Student: The target is a bacterial lipoprotein, or possibly one domain of it: MKLPAAGLAVTLACASAPTRDPGNCATPADRAEVLQIQVGWNRTDVPGRPPVADASRPSRDVRQAESLAKDLLAQCRNGASMESLQDRYSEVPAGSVVVGRQAKVPFKTVALCLRENECALVRSSLAFHVVKRIG

The starting design is a 92-residue minibinder: RRRDEDDDEDFERFFKKLRKLLKKVIEYIYEGDDDDEEAKRLYREIQRAKKEVRERLRRRDISPEYRRELKYFLLALSILEDWLYEILYRDD

Predicted complex (target, then binder):
């Protein structure tokens, strides 16, 4: 009788490289192509608009949005497909975008400082943004 | 062709229109010049689109699938509206 190899899969735990701070780099790029996931919460404090519960907004609160975004950041850093994560979680249309110096997004500085394939988390007044540079 | 099939075609055309609007707003945000008139125009287009989505959500005879799509679009439009508002009125 052959015993199954009892799932002694030795997974080498790679030591995590120290996470650099992409929000403070010496030479930001002129442009970066990124994949972005936006994770918002039920904001009631949007200036210039009534602070009314709106069914069109996410039901999660800011702490739940942060928790989800940190989980997505970890998945990004572990090599998960950002396209698949975008399809499942993003509150804005999927696909890549090019961030140049004229971009009007809260994660611009981070995006222009990321290395290729590097992931980062940015909080804005609107949402949490999980960003991966792909070019 | 039954009435349900005509309704399906109308909703699919409407959803295609909404996807085009979302794409246009995203392109402005990432690639557009700083052009307040364009931002204001897109802001008004989003507000009009939200009104059209809400009008359709008031129907009691739409399928659960279409209701779910309408709610998705309302969320996406609201988020892009907030981004455009930030661009227009809350420059940091």
């Amino acid at each position: 009788m052959k015993l199954p190899a009892a799932g002694l899969a030795v997974t080498l735990a790679c030591a995590s490289a120290p996470t650099r701070d992409p929000g403070n780099c010496a030479t930001p790029a002129d442009r970066a192509e990124v994949l972005q996931i936006q994770v918002g919460w039920n904001r009631t404090d949007v200036p210039g608009r009534p602070p009314v519960a709106d069914a069109s907004r996410p039901s999660r609160d800011v702490r739940q949005a942060e928790s989800l975004a940190k989980d997505l950041l970890a998945q990004c850093r572990n090599g998960a497909s950002m396209e698949s994560l975008q399809d499942r979680y993003s509150e804005v249309p999927a696909g890549s975008v090019v961030v140049g110096r004229q971009a009007k997004v809260p994660f611009k500085t981070v995006a222009l400082c990321l290395r290729e394939n590097e992931c980062a988390l940015v909080r804005s007044s609107l949402a949490f943004h999980v960003v991966k540079r792909i070019g | 062709r039954r009435r349900d099939e005509d309704d399906d075609e109308d909703f699919e055309r409407f959803f295609k229109k909404l996807r085009k609007l979302l794409k246009k707003v995203i392109e402005y945000i990432y690639e557009g010049d700083d052009d307040d008139e364009e931002a204001k125009r897109l802001y008004r287009e989003i507000q009009r689109a939200k009104k059209e989505v809400r009008e359709r959500l008031r129907r009691r005879d739409i399928s659960p699938e279409y209701r779910r799509e309408l709610k998705y679009f309302l969320l996406a439009l609201s988020i892009l509206e907030d981004w455009l508002y930030e661009i227009l009125y809350r420059d940091d």

Where do they meet?

Tutor: The binder's first helix lies against target V97, V99, V105 and F107, and its end and the following loop hydrogen-bond to target K104. The third helix runs past target R49, S56, V92 and L126. All structures and outcomes here are unverified predictions, computed rather than measured.

Student: Taking the best design so far as the reference, do the binder swaps D34→Y and Y85→M improve binding?

Tutor: No, predicted binding is worse. In the reference, D34 forms a salt bridge with target K104 and Y85 rests against target G48. The variant cannot be placed on the target with confidence, so contacts cannot explain the loss.

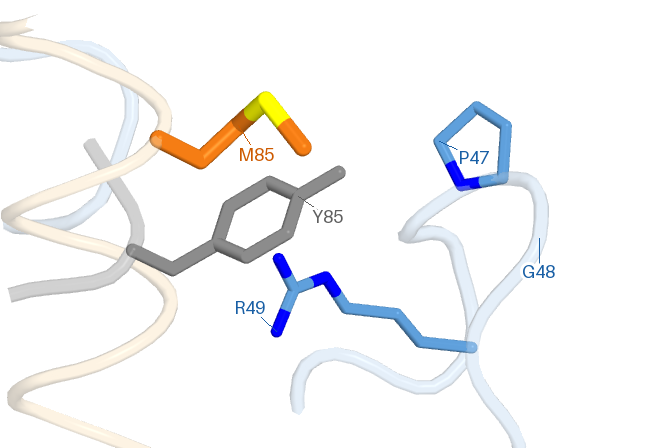
Y85→M near target P47, G48 and R49, with the old side chain gray, the new one orange and target residues blue. Here and below, any dashes link polar atoms that lie close in one sampled model; the text counts only contacts that most of the models share.

Student: What would you expect from L74→A with W83→F?

Tutor: Expect roughly unchanged binding. Alanine only grazes target S56, where leucine packs. Phenylalanine keeps tryptophan's contact with target V105 but trades Q38 and L126 for P106. Binder K50 and S78 gain polar contacts with target D54, perhaps compensating.

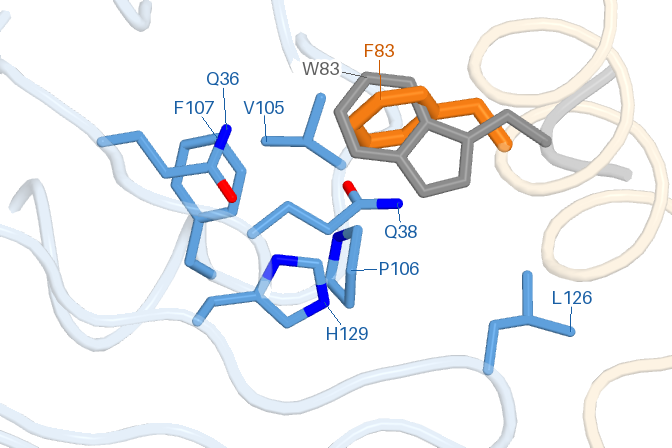
W83→F among target Q38, V105, P106 and L126.

Student: Does the variant with E31→Q and D34→P bind less well than the reference?

Tutor: No, just as well in the prediction. Either residue at 31 merely brushes target Q102. Proline gives up the salt bridge to target K104, which suggests that this charge pair is dispensable.

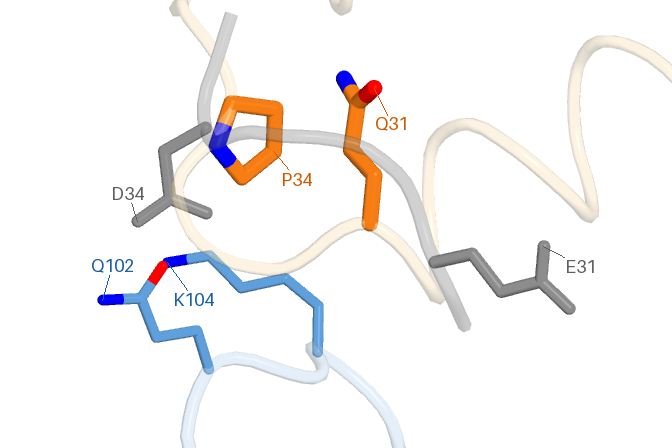
E31→Q and D34→P beside target Q102 and K104.

Student: Would G32→A with L75→Q bind better or worse?

Tutor: Neither; it is predicted to be about the same. Alanine loses glycine's backbone hydrogen bond to target K104. Glutamine gives up leucine's packing on target S56, only skimming it and E91. Neither contact seems essential.

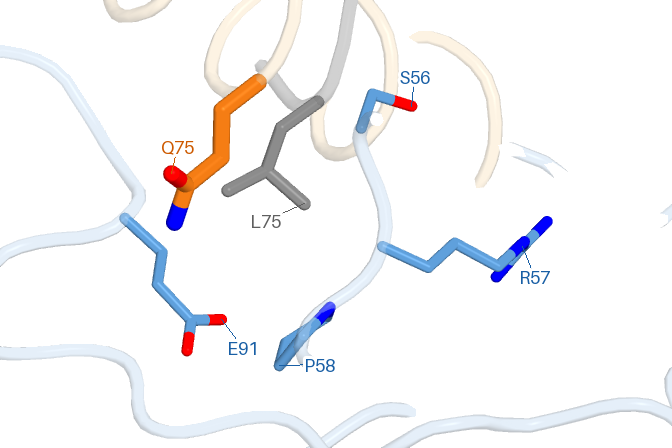
L75→Q near target S56 and E91.

Student: Do S63→K and R90→G improve binding?

Tutor: No, the prediction is roughly neutral. Both sit in binder loops without steady target contact before or after. Binder E86 stops packing against target L126, at no apparent cost.

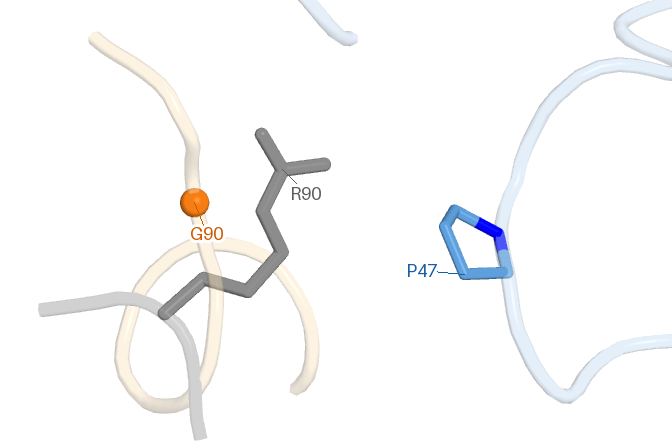
R90→G with target P47.

Student: What should I expect from E31→N and K50→Y?

Tutor: Expect little change in binding. Asparagine loses a faint contact with target Q102. On the second helix, tyrosine hydrogen-bonds to target D54, where lysine has no steady partner. An exposed bond competes with water, which may limit its value.

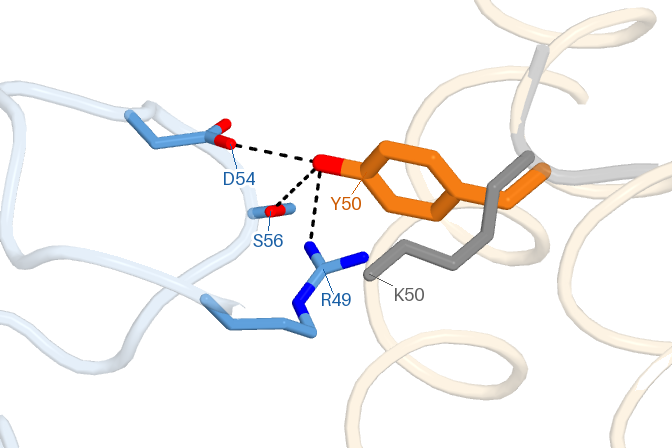
K50→Y near target R49, D54 and S56.

Student: Does L22→F with Y30→F bind less well?

Tutor: No, modelled binding holds. Position 22 loses contact with target P93. Without its hydroxyl, the ring at 30 stays on target V97 and V105 but leaves V99 and F107. Binder Y85 picks up target V46. The starting design remains the reference.

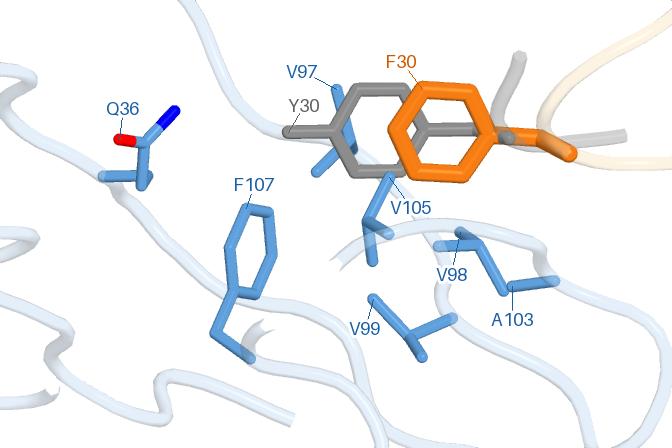
Y30→F against target V97, V99, V105 and F107.

Student: Would I29→L with L80→Y bind better or worse?

Tutor: Better than the reference, by prediction. Position 29 keeps its backbone hydrogen bond to target K104, though it stops packing there. L80 has no steady contact, whereas tyrosine reaches target V92 and P93. Covering that nonpolar patch plausibly helps, but neither swap is seen alone. Both carry forward.

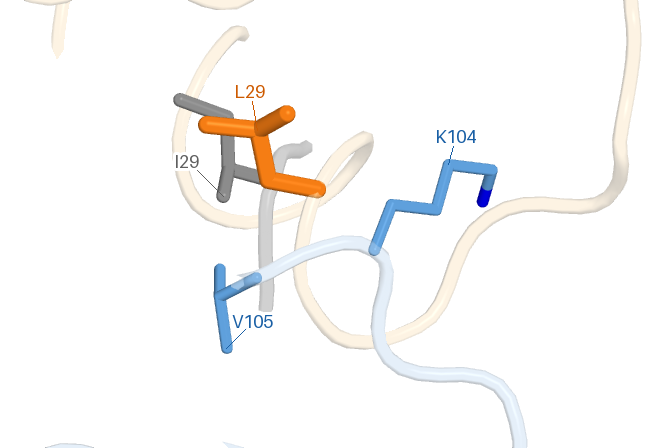
I29→L beside target K104 and V105.

Student: Do E31→Q and W83→Q improve on that new reference?

Tutor: Yes, predicted binding is far stronger. Q31 just brushes target Q102, where glutamate has no steady contact. Tryptophan in this reference packs against target P106, S124, L126 and H129; glutamine keeps L126 and hydrogen-bonds to the backbone of target K104. Satisfying a backbone group may be worth more here than bulk. E31→Q appears in an earlier neutral pair, which points toward Q83 without proving it. Both swaps join the reference.

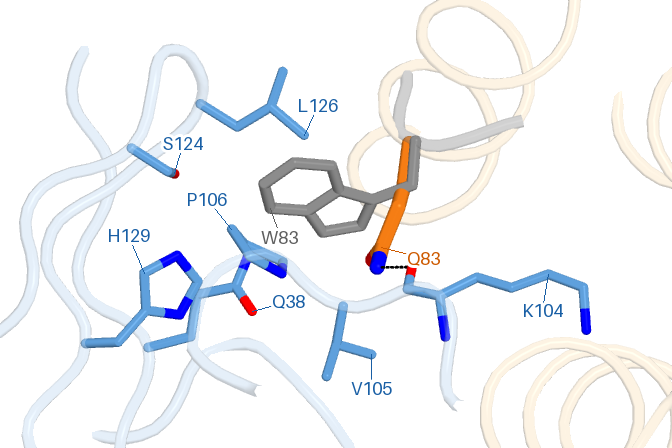
W83→Q among target K104, P106, S124, L126 and H129.

Student: What would you expect from L75→Y with R90→L?

Tutor: Expect weaker binding, likely. Tyrosine keeps leucine's contacts with target R57, P58 and E91, adding S56 and a hydrogen bond to E91. But R90 now hydrogen-bonds to target S125, and leucine exchanges that for packing on target P47. Binder Q83 also loses its bond to target K104. Those losses may outweigh the gains.

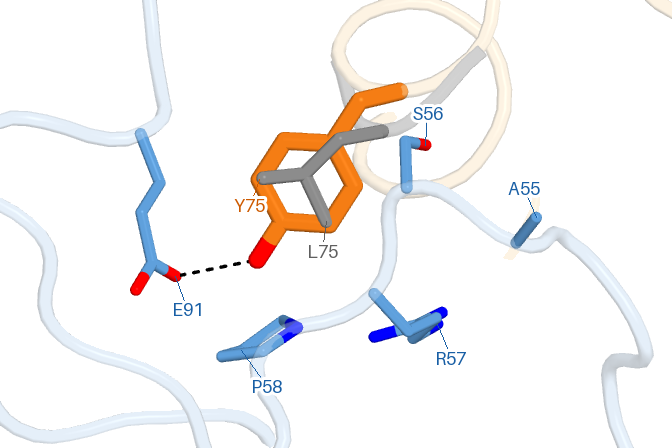
L75→Y beside target S56, R57, P58 and E91.

Student: Does S78→W with I87→W bind less well?

Tutor: Yes, far less well in the prediction. Serine at 78 sits against target S56, while tryptophan lies on R57 and P58. Position 87 packs on target K104 either way. Binder Y80 loses target P93, Y85 loses target P47, and Q83 loses its hydrogen bond, so the added bulk may displace the third helix.

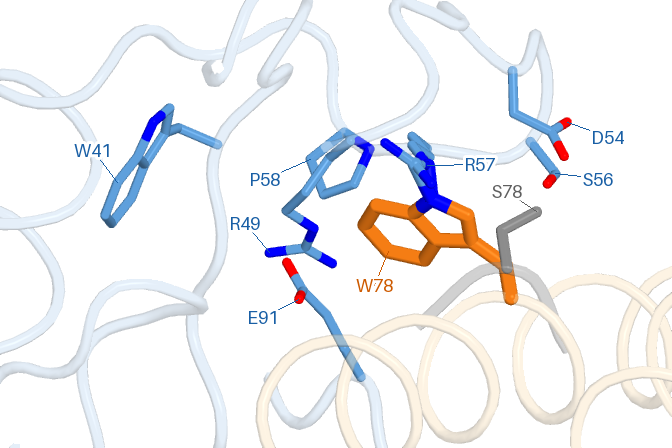
S78→W near target S56, R57 and P58.

Student: Would E81→Y with D82→S be better or worse?

Tutor: Far worse than the reference, as modelled. Both acids form salt bridges with target R49. Tyrosine makes no steady contact, and serine keeps only the packing on target L126. Leaving that arginine without either partner is the likely cost, though the swaps cannot be separated.

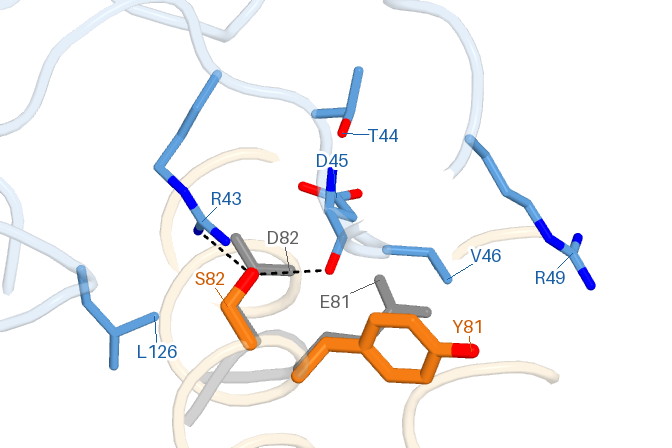
E81→Y and D82→S near target R43, R49 and L126.

Student: Do Y30→R and E86→L improve binding?

Tutor: No, they make predicted binding much worse. Arginine touches target V97 and V98, abandoning tyrosine's contacts with V99, V105 and F107. Leucine keeps target L126 and adds V46, but cannot make glutamate's hydrogen bond to S125. Binder Y28 and G32 also lose their bonds to target K104. A positive charge may suit this nonpolar patch near a lysine poorly, but either swap could be responsible.

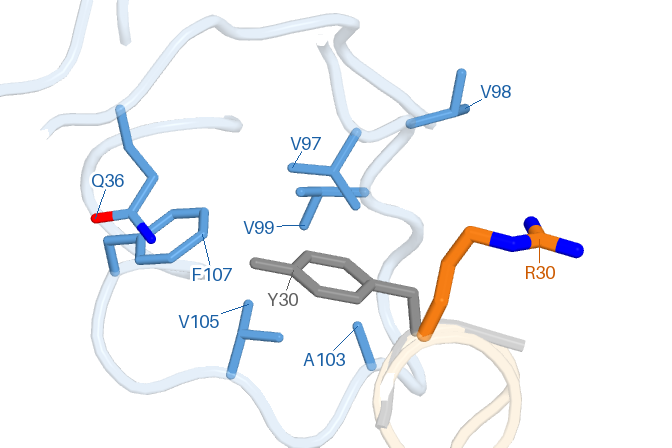
Y30→R by target V97, V98, V99, V105 and F107.

Student: What should I expect from D34→L with L74→Y?

Tutor: Probably weaker binding, going by the prediction. Position 74 shifts from target A55 and S56 to D54 and S56. Leucine at 34 loses the salt bridge to target K104, and the backbone bonds from binder Y28, G32 and D33 to that lysine go too. Since proline is tolerated at 34, this wider disruption is a likelier cause than the missing charge.

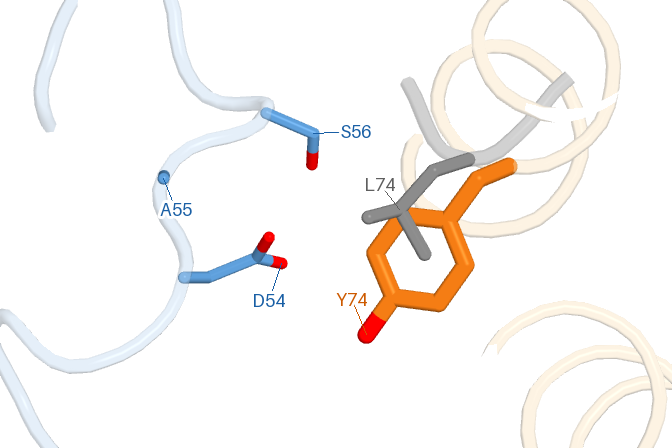
L74→Y beside target D54, A55 and S56.

Student: Does Y72→F with I79→S bind less well?

Tutor: No, it is predicted to bind better. Tyrosine hardly reaches target V92 and P93, while phenylalanine packs against both. Serine gives up isoleucine's packing on target E91 and V92 and hydrogen-bonds to target Q38. Each seems well matched to its partners, though their shares are unknown. This variant becomes the reference.

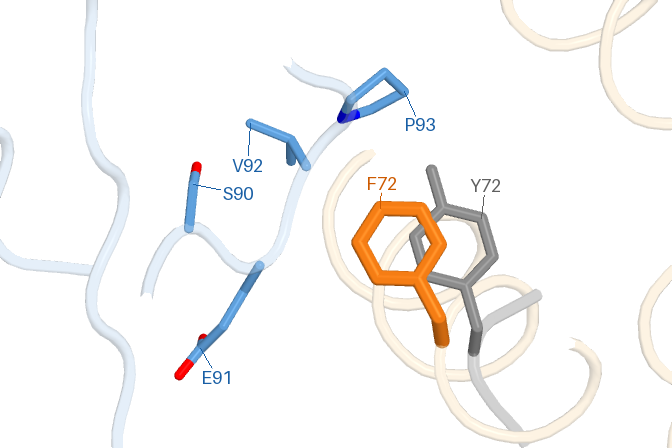
Y72→F near target V92 and P93.

Student: Would S78→G with I87→L bind better or worse?

Tutor: Neither; the prediction is about the same. Glycine trades serine's contact with target S56 for a backbone hydrogen bond to target R49. Leucine packs on target K104 as isoleucine does. The salt bridge to target R43 passes from binder D82 to E86. Modest side chains seem to fit where the pair of tryptophans does not.

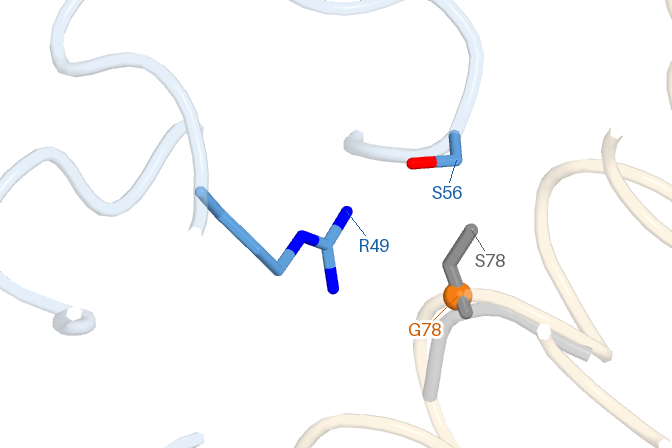
S78→G near target R49 and S56.

Student: Do Y30→N and D34→P improve binding?

Tutor: No, they are roughly neutral as modelled. Asparagine keeps target V97 and V99, loses V105 and F107, and bonds backbone to backbone with G100. Binder Q31 gains a hydrogen bond to target V98, perhaps offsetting the loss of D34's salt bridge and Y28's bond to target K104. Position 30 apparently need not be aromatic.

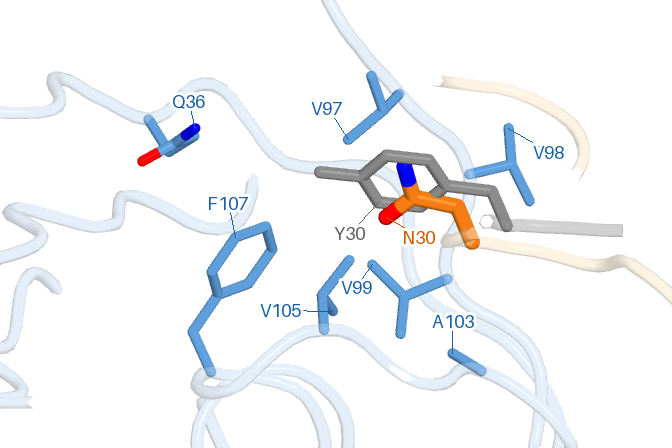
Y30→N against target V97, V99, V105 and F107.

Student: What would you expect from L22→F with D34→P?

Tutor: Expect binding to stay about the same. Phenylalanine packs on target P93, which leucine now only grazes. Proline again gives up the salt bridge to target K104, and binder S79 loses its bond to target Q38. These changes may be small or may cancel.

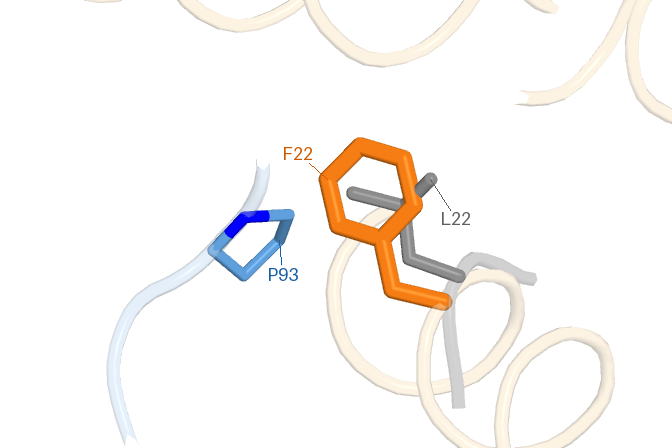
L22→F beside target P93.

Student: Which design is best overall?

Tutor: The one carrying I29→L, E31→Q, Y72→F, I79→S, L80→Y and W83→Q. It is predicted to bind far better than the start, with a confidently modelled interface.

Its sequence is: RRRDEDDDEDFERFFKKLRKLLKKVIEYLYQGDDDDEEAKRLYREIQRAKKEVRERLRRRDISPEYRRELKFFLLALSSYEDQLYEILYRDD

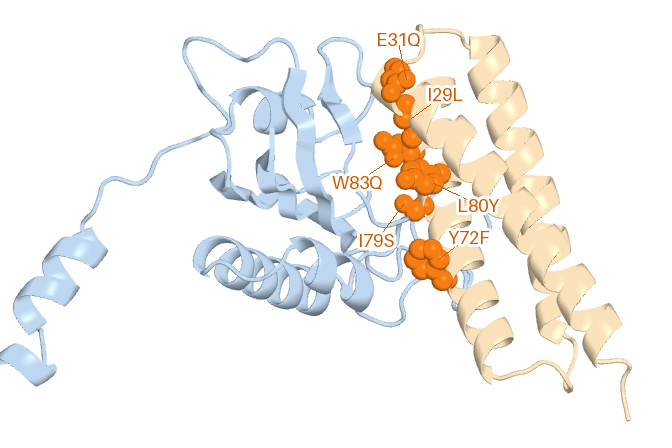
The final complex, with the target pale blue, the binder pale orange and side chains that differ from the start as orange spheres.

Student: So what does this target want from a binder?

Tutor: The predictions favor backbone hydrogen bonds from binder positions 28, 29, 32 and 33 to target K104, with a glutamine at 83 reaching that lysine's backbone. They favor aromatic rings at 72 and 80 over target V92 and P93, and a small polar residue at 79 facing target Q38. Acids at 81 and 82 suit the target's arginine-bearing loop around R49, and glutamate at 86 suits target S125. Position 30, against the target's valines, accepts tyrosine, phenylalanine or asparagine. Position 78 appears to suit a small residue, and 87 isoleucine or leucine.

The predictions disfavor removing both acids at 81 and 82, putting tryptophans at 78 and 87, and combining arginine at 30 with leucine at 86. Pairs that place tyrosine or leucine at 34, or tyrosine at 74 or 75, also fare worse. Because every swap comes with a partner, the evidence is firmer for these combinations than for any single residue.